# Reading the interface of a minibinder against a DUF7716 protein

The target is a DUF7716 domain-containing protein from Enterobacterales, and the sequence used here may be just one domain of it.

Target sequence: MQELEYRVPYSLDNLITKIAQEGYTKDNFCLYTKEYEAAATPGLTCYLERYPDVSDDDEEVYPDYVEQNELELFFYGDQFMDVLRSALNQKPNATVDDIISGVNYYLDNDTFITFS

The site combines acidic side chains, including Glu37, Asp58, Glu60 and Asp110, with aromatic and aliphatic ones such as Tyr51, Val54, Tyr76, Tyr106 and Leu107. The binder, 71 residues long, faces it with two helices.

Starting binder: SEDDKDDSPEGIVAFAERNIGMLERMRARLARMQAEAGGDKRAKREAFDFKHFIKHLEPQFEERLPRKLAQ

Predicted complex (target, then binder):
């Protein structure tokens, strides 16, 4: 099983495929994009990096790579993995498009989609 | 901070007060962000992200404080 690499571009569809098919279970990363307020689309370019730190002034301190490349937070890894697991638990044969619908639902509603 | 390294009773109290205070201030900021967002999509996304940042931090503080007290 191949590890996901930090600071390299993944299309979201390929990222979902690698996670689902290869049994990736780590959630100690965040997903970042160049697009502000990004919705999930198959072609969305995502980067992995660590979680932000907290400054003495209670502000998020993003990794240097994120700031230097003007990336925006897309998803915390634990949220992203929970969305994927929720979808796959309900529908073991969920397609990438099914999972992307679940991601967008979560972004819009702060809860998991229910597949019929 | 230097308080994270101080294991005296005063250091432990300062650590607890700092982290409790931080979470309280962050929760108050979240409430303001939510109240002020209205229907603004950008503001709602910022509040959503900040809410989940707080949720990420809460277990780390809860886990660290018991370990610090145990030492």

Nothing here is measured: every structure and every effect on binding is a model's prediction. Each candidate is made from, and compared with, the best design so far, called the reference. Substitutions are always in the binder.

## Phe48 to Asp

Problem: Where is the Phe48 to Asp candidate predicted to stand relative to the reference in binding the target?

Solution: Behind it. Phe48, in helix 2, rests against the target's Tyr106, Leu107 and Asp110. With Asp, the model finds no reliable binding arrangement. The likely cost is twofold: a nonpolar surface disappears, and a negative charge arrives beside the target's Asp110.

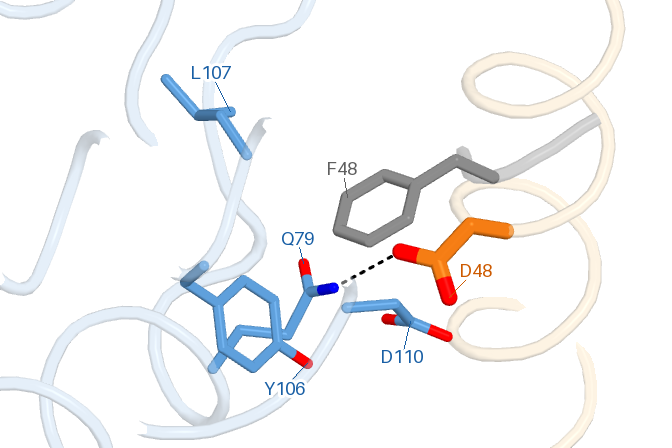
Phe48 to Asp near Tyr106, Leu107 and Asp110, with the old side chain gray, the new one orange and target residues blue. Throughout, dashed lines are the polar contacts of just the one model drawn; a bond that most other predictions lack is treated as absent in the text.

## Asp49 to Gln

Problem: Does Asp49 to Gln improve the predicted affinity?

Solution: No, it holds about steady. Asp49, in helix 2, touches the target's Leu73 and makes a backbone hydrogen bond with its Tyr76. Gln keeps the Leu73 contact and bonds to the backbone of Phe74 instead, while binder Arg45 loses its own bond there. The exchange seems to balance, and Asp49 stays.

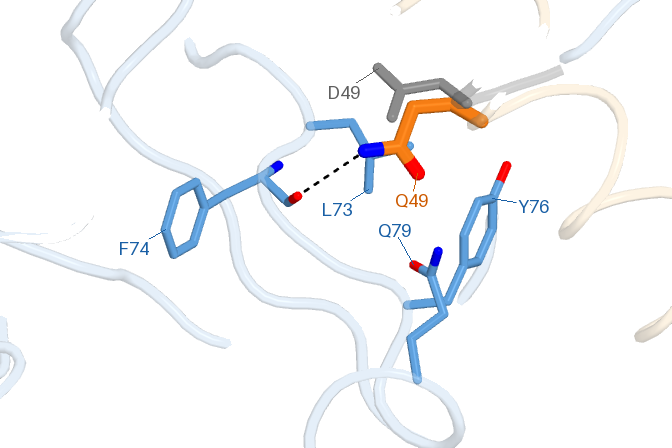
Asp49 to Gln beside the target's Leu73, Phe74 and Tyr76.

## Glu63 to Ala

Problem: The Glu63 to Ala candidate and the reference are predicted to bind about equally. True or false?

Solution: True. Neither side chain at this helix 2 position makes steady contact with the target, so there is apparently little to gain or lose. The reference keeps Glu63.

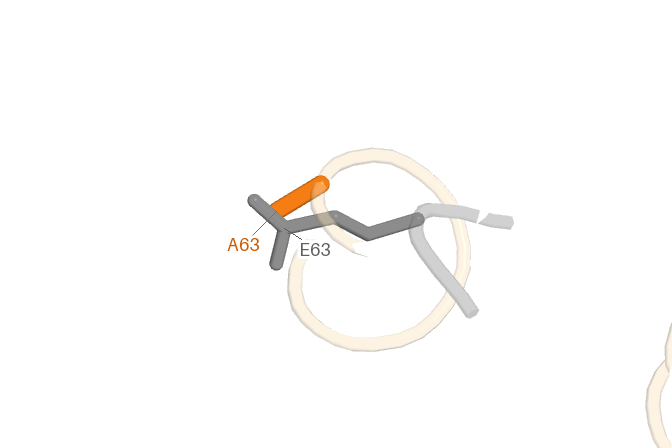
Glu63 to Ala, with no target residue near enough to draw.

## His52 to Asn

Problem: What is the predicted binding consequence of His52 to Asn?

Solution: Negligible. His52, in helix 2, lies against the target's Tyr76, Gln79 and Tyr106, and hydrogen-bonds to Gln79 and Asp110. The smaller Asn retains only the packing on Tyr76 and Gln79. A new hydrogen bond from binder His56 to target Asp78 may compensate. His52 remains.

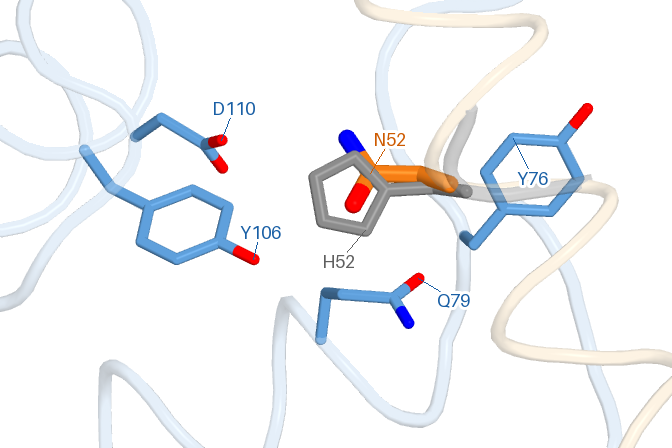
His52 to Asn among the target's Tyr76, Gln79, Tyr106 and Asp110.

## Phe48 to Leu

Problem: Where does the model place Phe48 to Leu relative to the reference?

Solution: About level. Leu covers the same target residues as Phe, namely Tyr106, Leu107 and Asp110, while some neighboring hydrogen bonds come and go. Set beside the Asp result, this suggests that the position needs nonpolar bulk, though not necessarily a ring. Phe48 is retained.

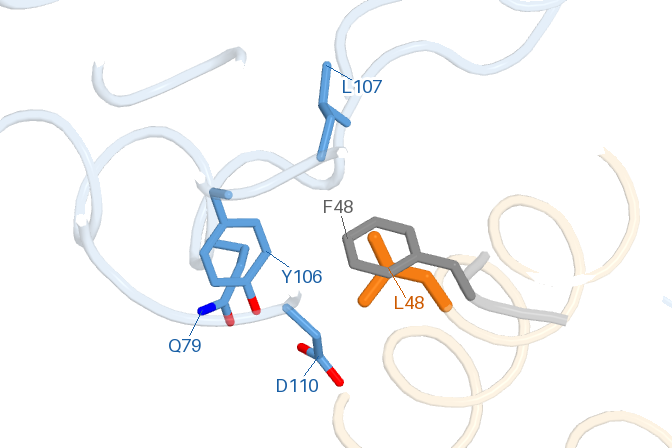
Phe48 to Leu against the target's Tyr106, Leu107 and Asp110.

## His56 to Glu

Problem: Is His56 to Glu expected to raise affinity?

Solution: No, predicted affinity drops. His56, in helix 2, leans on the target's Tyr51, whereas the Glu candidate cannot be placed with confidence. Glu gives up the ring and brings a negative charge near the target's Asp78, and either change could be responsible.

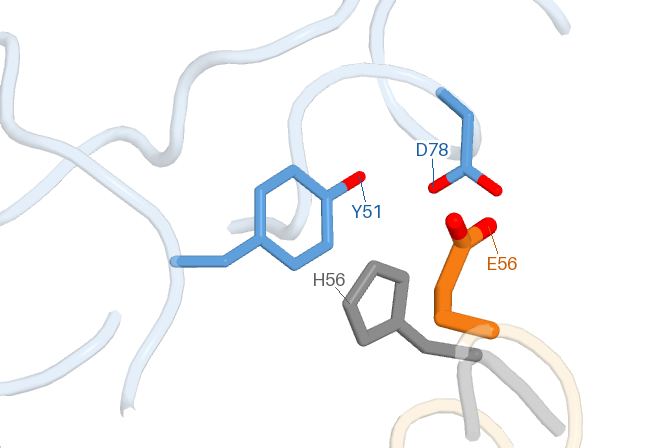
His56 to Glu near the target's Tyr51 and Asp78.

## Arg42 to Asn and Arg45 to Gln

Problem: A candidate with Arg42 to Asn and Arg45 to Gln matches the reference in computed binding. True or false?

Solution: False; it is predicted to bind worse. In helix 2, Arg42 touches the target's Tyr36 and forms a salt bridge and a backbone hydrogen bond with Glu37. Arg45 bonds to the target backbone at Ala38 and Phe74. With both replaced, no dependable complex emerges. Shorter, neutral side chains probably suit this acidic surface less well, but the pair cannot tell us which loss matters more.

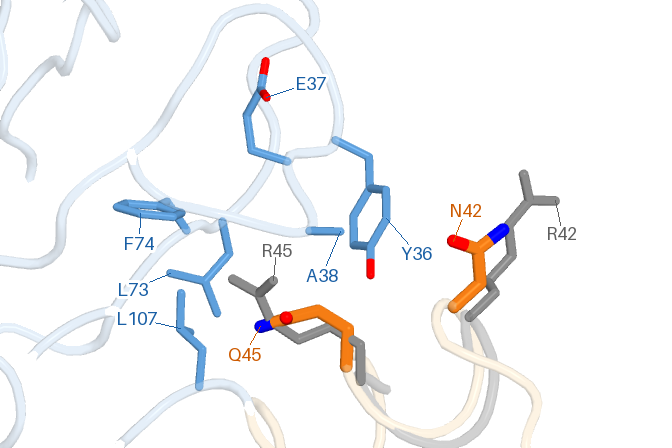
Arg42 to Asn and Arg45 to Gln near the target's Tyr36, Glu37, Ala38 and Phe74.

## Phe53 to Gln

Problem: What verdict describes the modelled effect of Phe53 to Gln on binding?

Solution: Decline. From helix 2, Phe53 nestles among the target's Pro52, Val54, Glu60 and Tyr76. Gln leaves the binder's position uncertain. A flexible, polar amide is presumably a poor stand-in for a broad ring in these largely nonpolar surroundings.

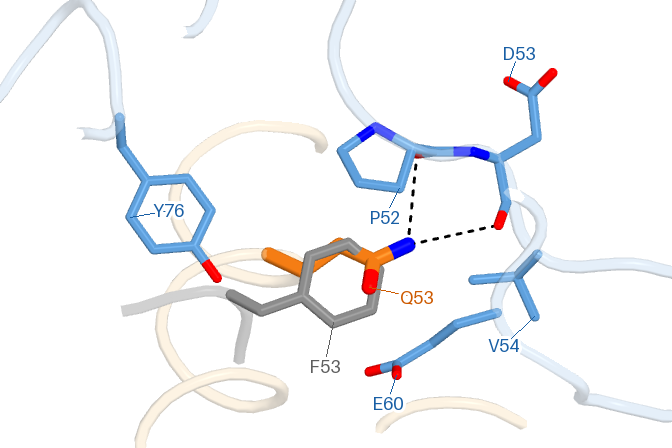
Phe53 to Gln among the target's Pro52, Val54, Glu60 and Tyr76.

## Arg45 to Leu

Problem: Does Arg45 to Leu come out ahead of, behind or level with the reference in predicted binding?

Solution: Behind. The Leu side chain cannot make the hydrogen bonds that Arg45 offers to the target backbone at Ala38 and Phe74, and the model settles on no convincing complex. So losing Arg45 alone is enough to hurt. Since Gln also appears in a weaker candidate, reach and charge may matter alongside hydrogen bonding.

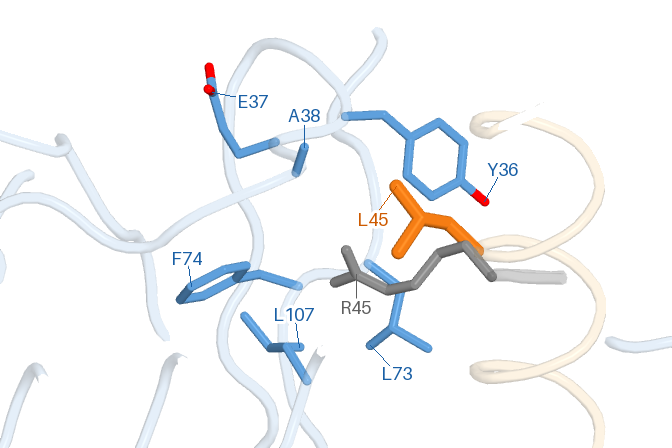
Arg45 to Leu near the target's Glu37, Ala38 and Phe74.

## Arg25 to His and Gly39 to Asp

Problem: Do Arg25 to His and Gly39 to Asp together improve computed affinity?

Solution: Yes, by a large margin. In helix 1, Arg25 forms a salt bridge with the target's Asp58; His both hydrogen-bonds to that residue and packs against it. Position 39, in a loop, has no steady target contact as Gly or Asp.

Elsewhere, binder Arg45 gains contacts with target Tyr36 and Glu37, and binder His56 bonds to Asp78, while the binder's Arg29 and His52 give up some contacts. His may fit Asp58 more snugly, or Asp39 may steady the loop, but neither substitution is tested alone. Both enter the new reference.

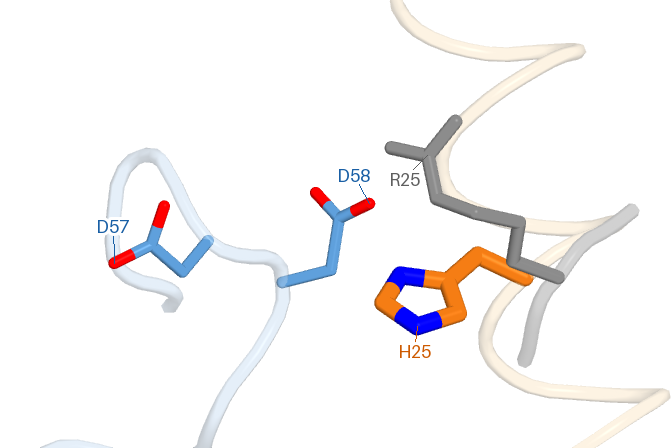
Arg25 to His beside the target's Asp57 and Asp58.

## Phe48 to Asn

Problem: The model has Phe48 to Asn binding about as well as the reference. True or false?

Solution: False; predicted binding is far worse. Phe48 still covers the target's Tyr106, Leu107 and Asp110, and Asn yields no trustworthy arrangement. Asn is neutral, so charge repulsion cannot be the whole story at this position. Loss of nonpolar packing fits the Asp, Leu and Asn results together.

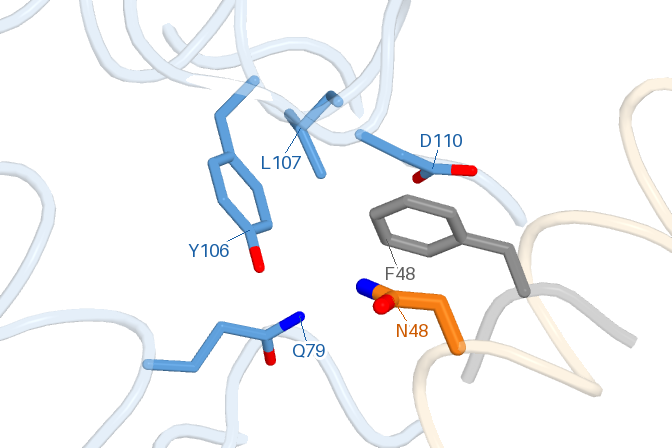
Phe48 to Asn facing the target's Tyr106, Leu107 and Asp110.

## Arg42 to Met and Arg45 to Gln

Problem: How would you sum up the predicted effect of Arg42 to Met with Arg45 to Gln?

Solution: A steep decline. In this reference both arginines touch the target's Tyr36; Arg42 forms a salt bridge with Glu72, and Arg45 bonds to the backbone of Glu37 and Phe74. The candidate has no well-defined placement. Met offers length without charge, which evidently does not rescue the pair. Gln45 is present again, so Arg42's own contribution stays unresolved.

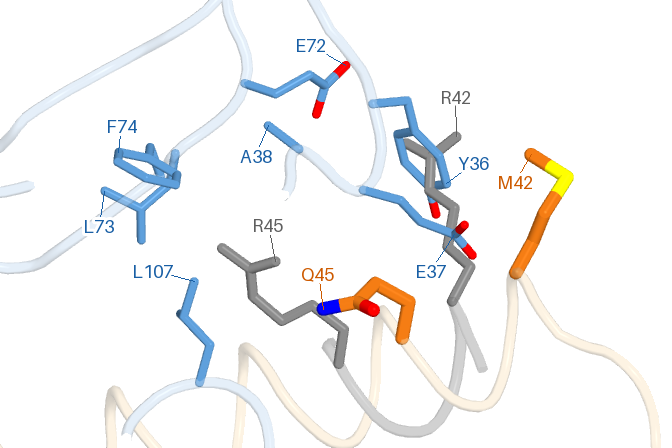
Arg42 to Met and Arg45 to Gln near the target's Tyr36, Glu37, Glu72 and Phe74.

## Arg29 to Gly and Phe53 to Tyr

Problem: Where does Arg29 to Gly with Phe53 to Tyr stand against the reference in modelled binding?

Solution: Far behind. Arg29, in helix 1, forms a salt bridge with the target's Glu60, and Phe53 sits against Pro52, Val54, Glu60 and Tyr76. The model cannot dock the candidate confidently. Gly removes the bridge and may loosen the helix, while Tyr adds a hydroxyl that may be hard to accommodate. Either or both could be at fault.

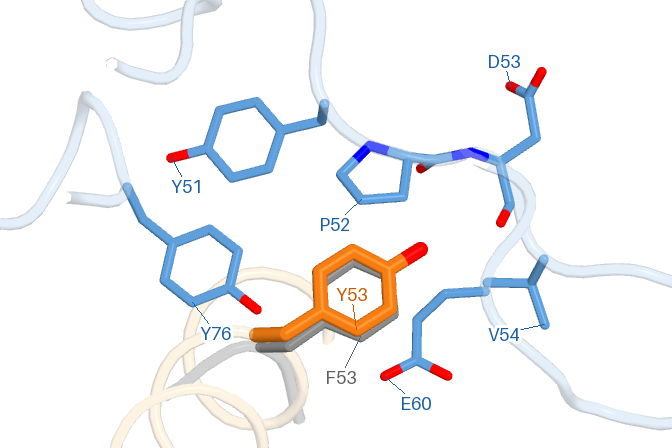
Phe53 to Tyr, with the variant laid onto the earlier design's pose, near the target's Pro52, Val54, Glu60 and Tyr76.

## Phe50 to Leu

Problem: Does the model expect higher affinity from Phe50 to Leu?

Solution: Yes, predicted affinity improves. Phe50, in helix 2, presses on the target's Glu60, whereas Leu only grazes Glu60 and Tyr76. Binder Arg29 regains a hydrogen bond to the backbone of target Asp58, although binder Phe48 loses touch with Leu107. Perhaps a smaller nonpolar side chain lets Arg29 settle more comfortably. Leu50 joins the reference.

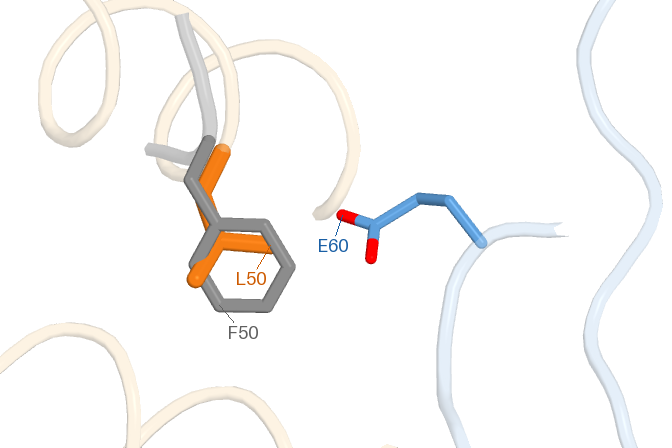
Phe50 to Leu beside the target's Glu60.

## Leu50 to Asp

Problem: Leu50 to Asp leaves predicted binding about the same. True or false?

Solution: False; it becomes far worse. Leu50 only brushes the target's Glu60 and Tyr76, yet with Asp no credible complex is found. Repulsion from Glu60 is plausible, as is poorer packing within the binder. A light contact does not make a position free to vary.

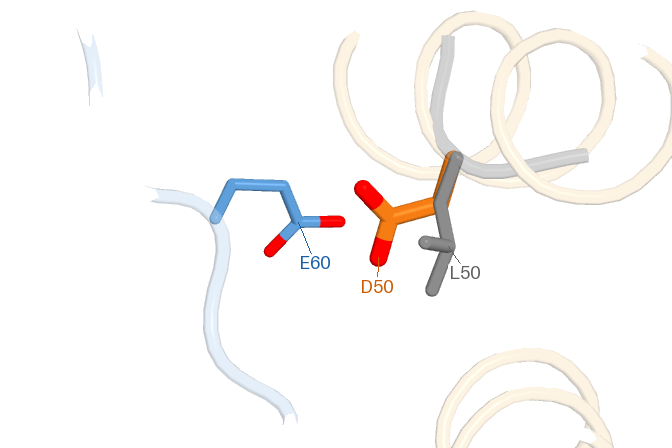
Leu50 to Asp beside the target's Glu60.

## Pro59 to Val

Problem: What does Pro59 to Val mean for computed binding?

Solution: Improvement. Neither residue at this helix 2 position holds a steady target contact, though binder Phe48 recovers its packing on target Leu107. The contacts do not readily explain the gain. Proline lacks the backbone NH used in helical hydrogen bonds, so replacing it may regularize the helix. Val59 is carried forward.

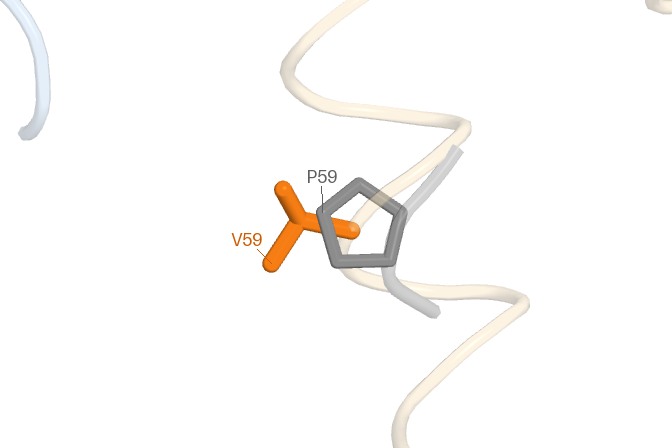
Pro59 to Val, with no target residue close enough to show.

## Arg29 to Leu

Problem: Where is Arg29 to Leu expected to rank against the reference?

Solution: Far behind in predicted binding. Arg29 bonds to the backbone of the target's Asp58 and pairs with Glu60; Leu makes no lasting target contact. Because Leu is comfortable in helices, the lost polar interactions are the likelier cause. Losing Arg29 could also account for the earlier Gly29 and Tyr53 result, leaving the effect of Tyr53 unknown.

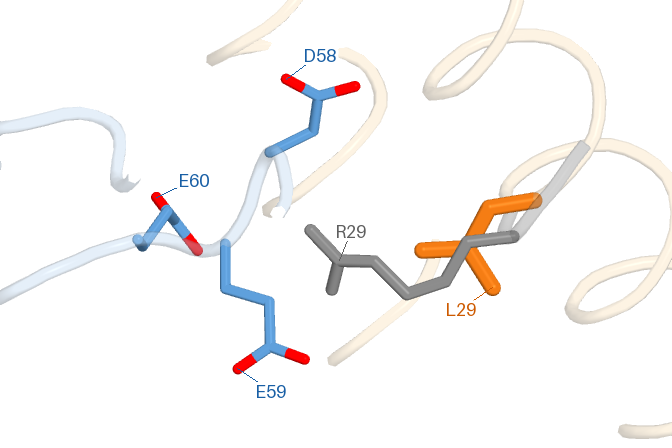
Arg29 to Leu near the target's Asp58, Glu59 and Glu60.

## Met22 to His

Problem: Does Met22 to His strengthen predicted binding?

Solution: No, it weakens it. Met22, in helix 1, lies against the target's Val54 and Asp58. His keeps the Val54 contact and hydrogen-bonds to Asp58, but binder Arg18 loses both its salt bridge with Asp58 and its bond to the backbone of Ser55. The new bond seems to come at a neighbor's expense, and Met22 stays.

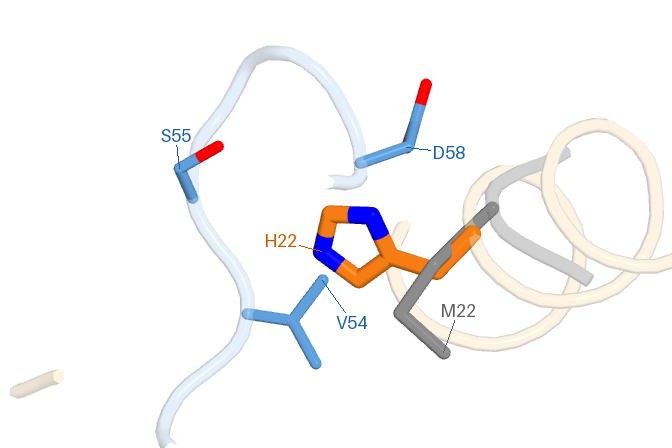
Met22 to His near the target's Val54, Ser55 and Asp58.

## What this target wants from a binder

The best design carries Arg25 to His, Gly39 to Asp, Phe50 to Leu and Pro59 to Val, and is predicted to bind far better than the starting design, with a confidently modelled interface.

Final binder: SEDDKDDSPEGIVAFAERNIGMLEHMRARLARMQAEAGDDKRAKREAFDLKHFIKHLEVQFEERLPRKLAQ

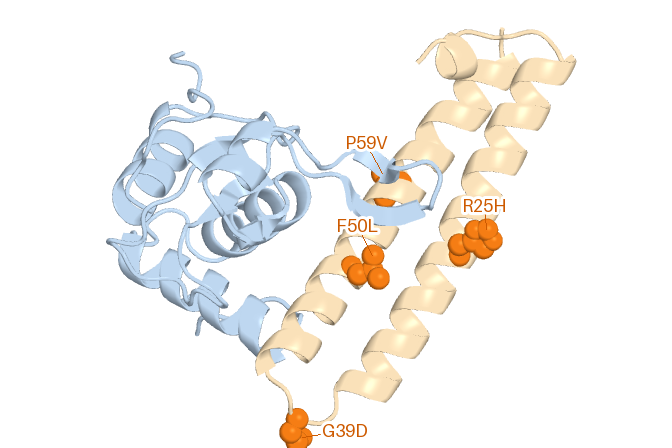
The final complex, with the target pale blue, the binder pale orange and side chains that differ from the start as orange spheres.

The predictions favor a nonpolar center on helix 2: Phe or Leu at binder position 48, against the target's Tyr106 and Leu107, and Phe at 53, against its Pro52, Val54 and Tyr76. At 50 they prefer Leu to Phe, and at 22 in helix 1, Met to His.

Around that center they favor side chains that complement the target's acids and backbone. Binder Arg29 serves Asp58 and Glu60, and binder Arg45 reaches the backbone of Phe74; neither tolerates Leu. The binder's His56 meets Tyr51 and Asp78. Its Arg18, Arg42 and Lys51 pair with Asp58, Glu72 and Asp110, respectively, though none is tested alone. His25, on target Asp58, is favored in combination with Asp39.

Away from direct contact, Val is preferred to Pro at binder position 59, while 49, 52 and 63 each tolerate the one alternative tried. The predictions argue against acids at 48, 50 and 56, amides at 48 and 53, and stripping out the arginines at 29 and 45.